Q: The target is the phosphinothricin acetyltransferase YwnH.

Target sequence: MRVRLAEPKDTVSIAAIYNQGIEERSSTFETAPRSLADMLDRINAMERYPVLVMVDEANQVFGWAGLSSYRGRACYDGIADFSIYLDRSVRGEGLGKQLLQSLLAEAEARGFWKVLSRIFTFNHASLALCEACGFRQVGVYEKHACLEGRWLDCVIVERLFPINQPA

Starting binder sequence: SEEEEEEILDEGIEKLFEILKDLKKQLKANPDDPEASAAYKKFLKKLEGLVKYTQERQAERRAAKARQ

A: Every structure and binding outcome here is computed, and none has been checked by experiment.

Q: What does Gln55→Met, in the binder's second helix, do?

A: Predicted affinity is about the same. With either the polar amide or the greasier methionine, the binder has no reliable placement on the target, so there are no contacts to compare. The starting design remains the incumbent, the best so far.

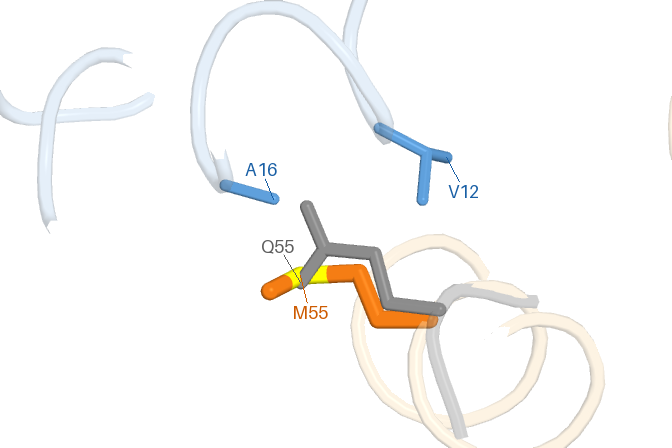
Gln55→Met near target Val12 and Ala16, with the old binder laid onto the new pose, the old side chain gray, the new one orange and target residues blue. These views use one predicted model apiece and draw its polar contacts as dashes; some don't hold up in repeat predictions, and the text doesn't count them.

Q: And Lys21→Glu, in the first helix?

A: This charge reversal is predicted to be harmful and is dropped. Neither version docks convincingly, so contacts cannot say why.

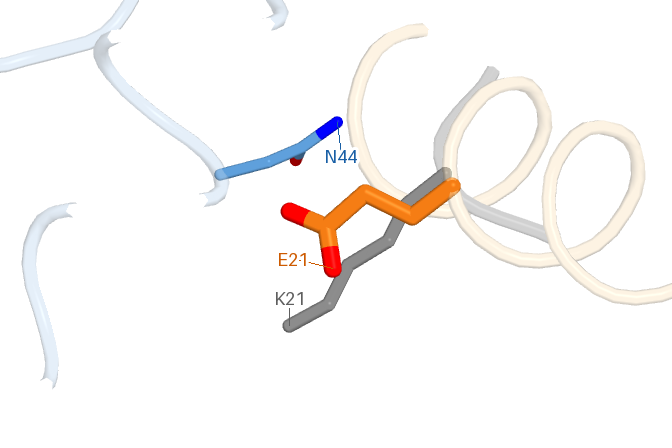
Lys21→Glu beside target Asn44.

Q: How does Glu14→Leu/Gln58→Leu fare?

A: Predicted affinity is lower. Each helix trades a polar side chain for a hydrophobic one, yet the binder still finds no definite position. Neither leucine can be blamed individually.

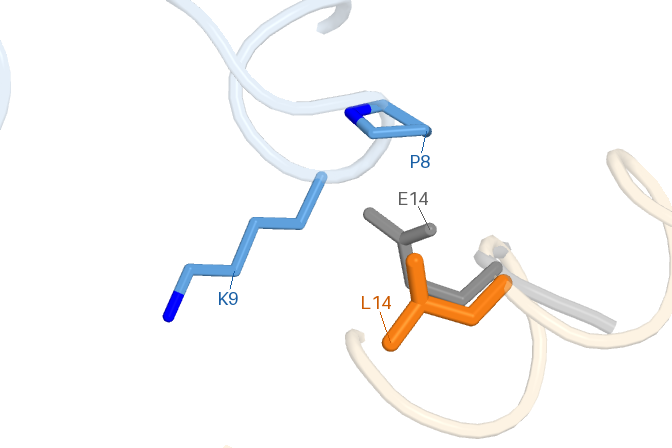
Glu14→Leu near target Pro8 and Lys9, with the old binder laid onto the new pose.

Q: What about Phe17→Ile/Gln26→Lys?

A: The pair is predicted to be harmful. The first helix loses an aromatic ring and gains a positive charge, but its placement stays uncertain, leaving the decline unexplained.

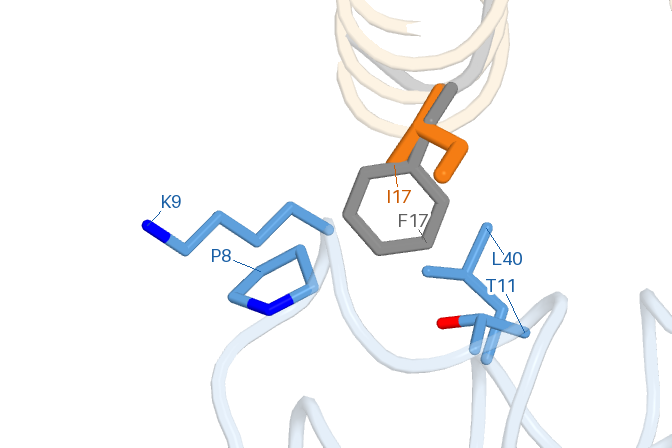
Phe17→Ile near target Pro8, Lys9, Thr11 and Leu40, with the old binder superimposed.

Q: What happens with Glu14→Ser?

A: It is predicted to be harmless, with no real gain. The binder now has a discernible pose, in which the small serine grazes target Pro8 and Lys9, but the starting design stays the incumbent.

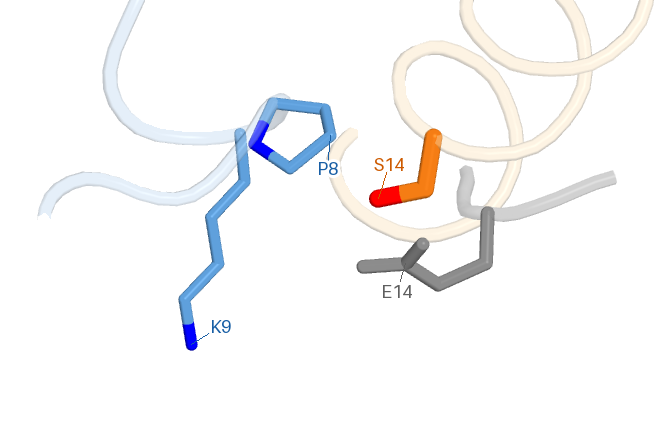
Glu14→Ser beside target Pro8 and Lys9.

Q: And Tyr40→Ala, in the second helix?

A: Predicted affinity is lower. A large aromatic side chain shrinks to a methyl group, and with no trustworthy pose before or after, the cause is unclear.

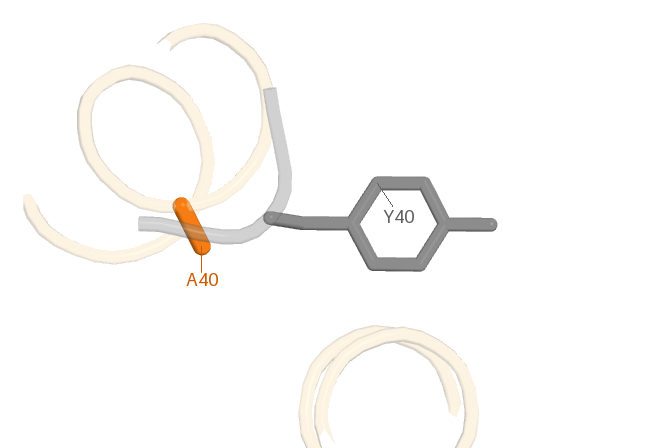
Tyr40→Ala, with the old binder superimposed and no target residue near enough to draw.

Q: What does Glu14→Thr give?

A: Higher predicted affinity, and this candidate becomes the incumbent. The previously unplaced binder takes a defined pose, with its Thr14 just brushing target Pro8. So faint a contact hardly explains the gain. Serine also yields a pose, so a short side chain may suit this spot, with threonine's extra methyl perhaps improving the fit.

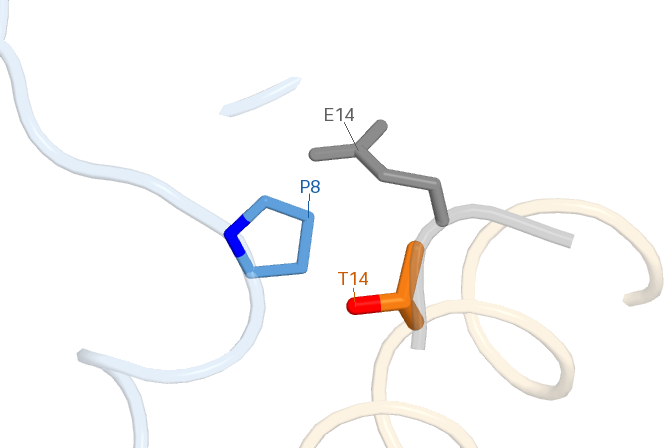
Glu14→Thr beside target Pro8.

Q: Building on that, how does Asp10→Trp/Ile13→Trp do?

A: Predicted affinity is far lower. In the incumbent's first helix, Asp10 rests against target Lys9, while Ile13 skims target Pro8, Lys9, Thr11 and Val12. With the tryptophans, the defined pose disappears. Their bulk may not fit so close to the target helix, though either could be responsible.

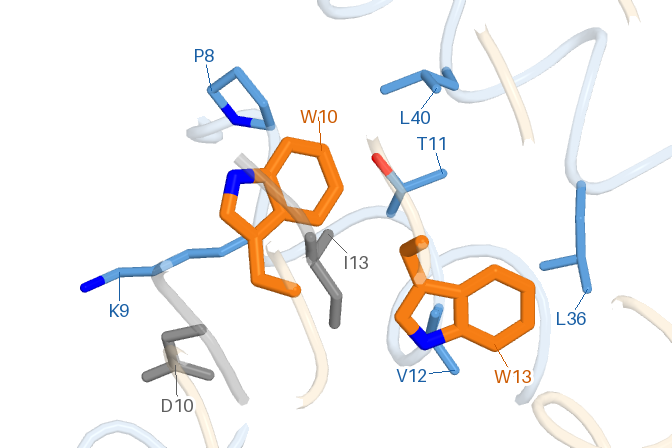
Asp10→Trp/Ile13→Trp with target Pro8, Lys9, Thr11, Val12, Leu36 and Leu40.

Q: And Asp10→Ala/Phe17→Ile?

A: This is predicted to be very harmful. Beforehand, binder Asp10 meets target Lys9, and binder Phe17 lies on a mostly hydrophobic patch of target Pro8, Thr11, Leu40 and Ile43. Afterwards the binder has no dependable placement. Trimming both side chains plausibly removes surface that holds the first helix in position.

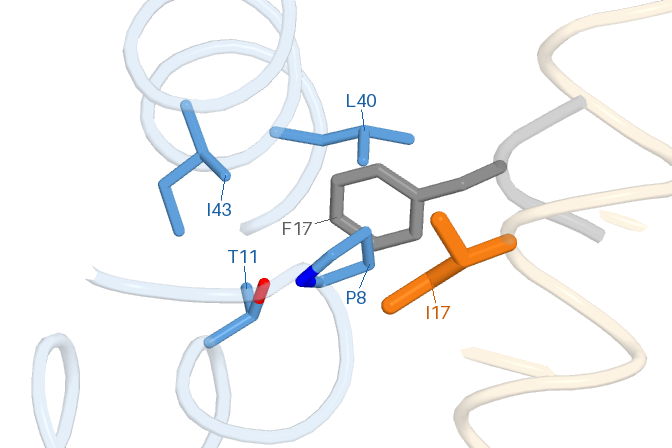
Phe17→Ile with target Pro8, Thr11, Leu40 and Ile43.

Q: What comes of Asp10→Glu/Lys24→Ile?

A: Predicted affinity is lower, and the pose becomes uncertain. Binder Lys24, on the first helix, forms a salt bridge with target Asp41 that isoleucine cannot make. That loss is a reasonable suspect, but lengthening the acidic side chain beside target Lys9 could also matter.

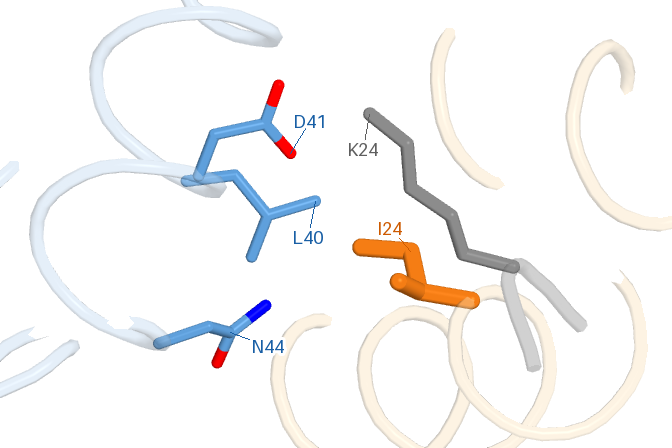
Lys24→Ile with target Leu40, Asp41 and Asn44.

Q: What about Phe17→Leu by itself?

A: Predicted affinity is much lower. The ring's packing against target Pro8, Thr11, Leu40 and Ile43 gives way to a binder with no settled position. Since leucine is also hydrophobic, the likely lesson is that greasiness alone is not enough, and shape matters in this incumbent's pose.

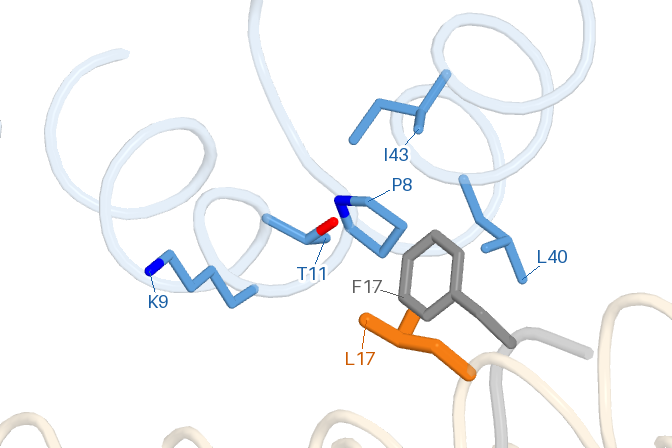
Phe17→Leu with target Pro8, Lys9, Thr11, Leu40 and Ile43.

Q: How does Lys24→His/Gln55→Leu compare?

A: It is predicted to be harmful. In the incumbent, Lys24 pairs with target Asp41, and Gln55 both leans on target Val12 and hydrogen-bonds to its backbone. Histidine is shorter than lysine and mostly neutral, and leucine's side chain cannot hydrogen-bond. Either loss might explain why this candidate no longer docks clearly.

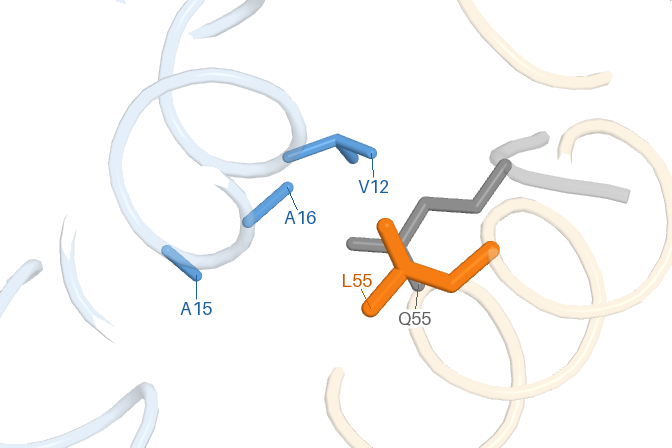
Gln55→Leu with target Val12, Ala15 and Ala16.

Q: And Leu47→Phe/Gln58→Ile, both in the second helix?

A: Together they are predicted to be helpful, and both join Thr14 in the incumbent. Binder Leu47 only grazes target Leu36, whereas phenylalanine settles against target Pro8, Leu36 and Leu40. Binder position 58 merely swaps a glancing touch on target Val12 for one on target Ala58. Better hydrophobic coverage by the ring seems the likelier cause, though it is not tested alone.

The pose also shifts. Binder Ile13 and Val51 now press on target Lys9, and binder Phe17 exchanges target Thr11 for Asn44. Binder Asp10 and Leu20 stop packing against target Lys9 and Leu40, respectively.

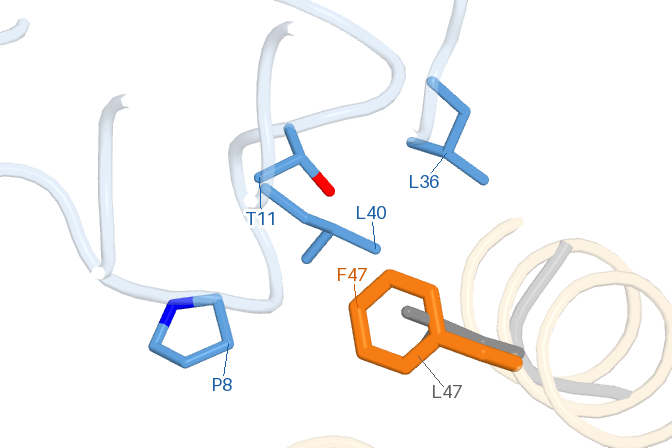
Leu47→Phe with target Pro8, Thr11, Leu36 and Leu40, the old binder laid onto the new pose.

Q: What does Ile13→Val/Leu44→Met do?

A: It leaves predicted affinity far lower. The incumbent's Ile13 sits against target Pro8 and Lys9, and its Leu44, in the second helix, against target Leu36. The candidate cannot be placed reliably. Valine's shorter reach may loosen the first helix, but its effect cannot be separated from methionine's.

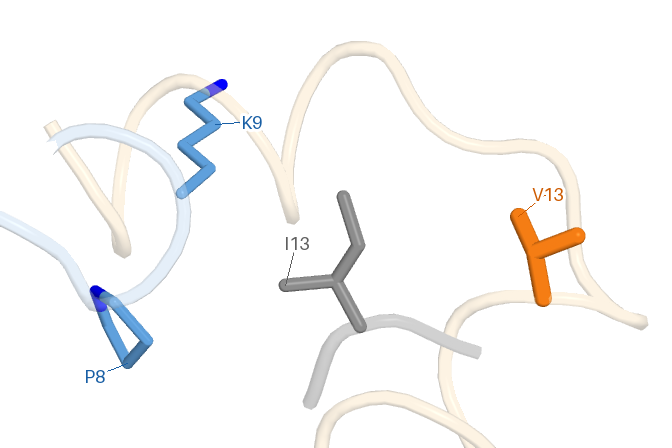
Ile13→Val near target Pro8 and Lys9, with the candidate laid onto the incumbent's pose.

Q: And Arg62→Lys, toward the end of the second helix?

A: The substitution is predicted to be harmful despite keeping the charge. Arginine makes a salt bridge with target Asp56 and a hydrogen bond to target Gln60, while lysine holds no lasting contact. Arginine's longer reach and forked tip probably matter here.

Elsewhere, binder Asp10 goes from a salt bridge with target Lys9 to simple packing, and binder Ile13 loses its packing against target Pro8 and Lys9. New contacts from binder Leu44 to target Ala37 and binder Phe47 to target Thr11 apparently do not compensate.

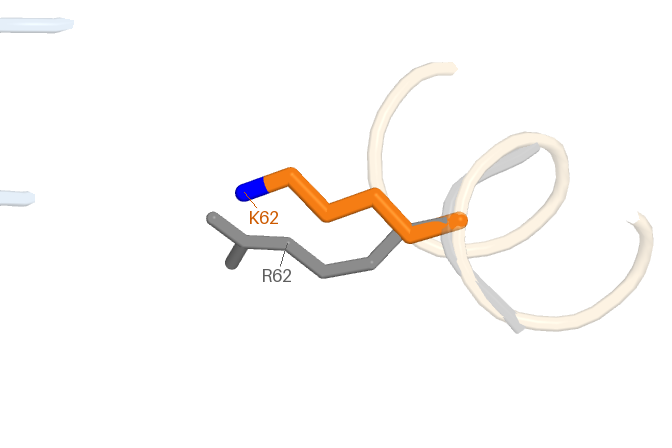
Arg62→Lys, with the old binder superimposed and no target residue close enough to show.

Q: How does Phe17→Val/Thr54→Ser fare?

A: Predicted affinity is higher, and both substitutions are carried forward. Binder Val17 keeps the ring's contacts with target Pro8 and Leu40 but gives up Ile43 and Asn44. In the second helix, Ser54 nestles against target Val12, where threonine has no consistent partner.

The binder shifts too. Its Asp10 packs against target Lys9, its Thr14 against target Pro8, and its Ile13 moves from target Pro8 to Val12. Binder Leu44 leaves target Leu36, and binder Phe47 leaves target Pro8.

Two smaller side chains may let the helices sit differently. Leucine and isoleucine at binder position 17 appear only in designs lacking Phe47 and Ser54, so this does not show that valine is better on its own.

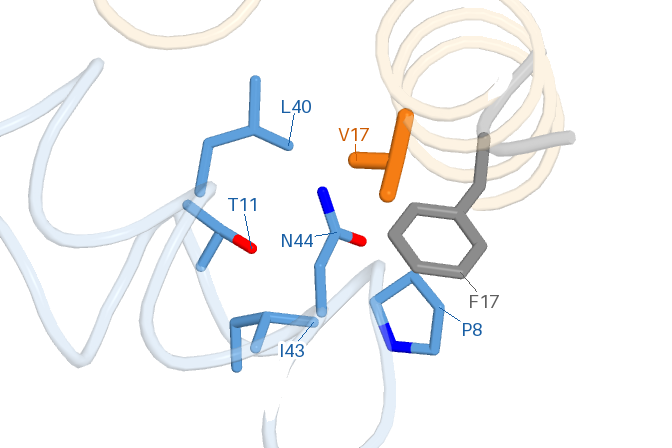
Phe17→Val with target Pro8, Thr11, Leu40, Ile43 and Asn44.

Q: What about Leu44→Met alone?

A: It is predicted to be helpful and is kept. The incumbent's Leu44 has no stable contact, whereas methionine reaches target Leu36, Ala37 and Leu40, presumably because its longer, flexible chain spans the gap. The earlier drop with Ile13→Val/Leu44→Met may therefore stem from Val13, or from that incumbent's different pose.

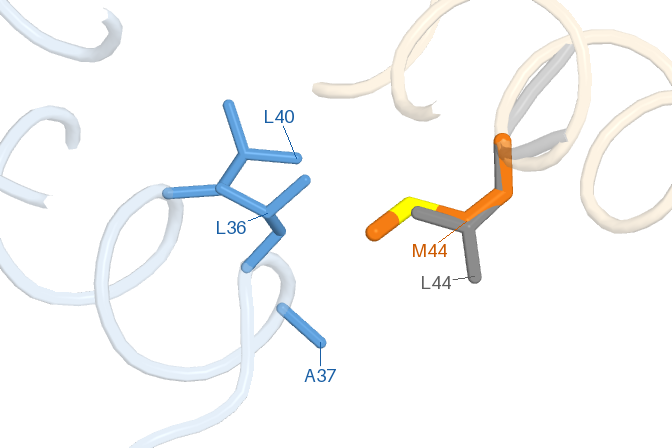
Leu44→Met with target Leu36, Ala37 and Leu40.

Q: Which design is best overall?

A: The one carrying Glu14→Thr/Phe17→Val/Leu44→Met/Leu47→Phe/Thr54→Ser/Gln58→Ile. Its predicted affinity is far higher than the starting design's, and its interface is modelled with confidence.

Final sequence: SEEEEEEILDEGITKLVEILKDLKKQLKANPDDPEASAAYKKFMKKFEGLVKYSQERIAERRAAKARQ

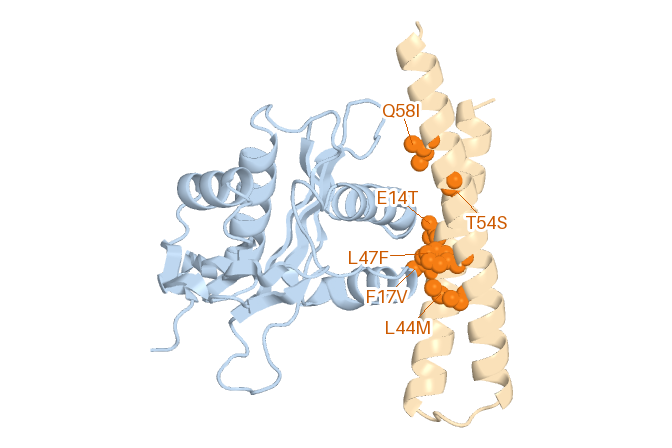
The final complex, with the target pale blue, the binder pale orange and side chains that differ from the start as orange spheres.

Q: What does this target want from a binder?

A: The predictions favor well-fitted hydrophobic side chains over target Pro8, Val12, Leu36 and Leu40. The binder's first helix supplies Ile13, Val17 and Leu20, with a compact Thr14 against target Pro8. Its second supplies a long, flexible Met44, an aromatic Phe47 and Val51, with a small Ser54 against target Val12.

Around that core, they favor keeping polar partners. Binder Lys24 pairs with target Asp41, and binder Gln55 hydrogen-bonds to the backbone of target Val12. In the final pose, binder Arg62 forms a salt bridge with target Asp87 and a hydrogen bond to target Ser89.

They disfavor lysine at binder position 62, tryptophans at 10 and 13 together, and the paired substitutions that remove Lys24 or Gln55 or shorten Ile13. They also caution against treating hydrophobic residues as interchangeable: at binder positions 17 and 44, the preferred shape appears to depend on the rest of the interface.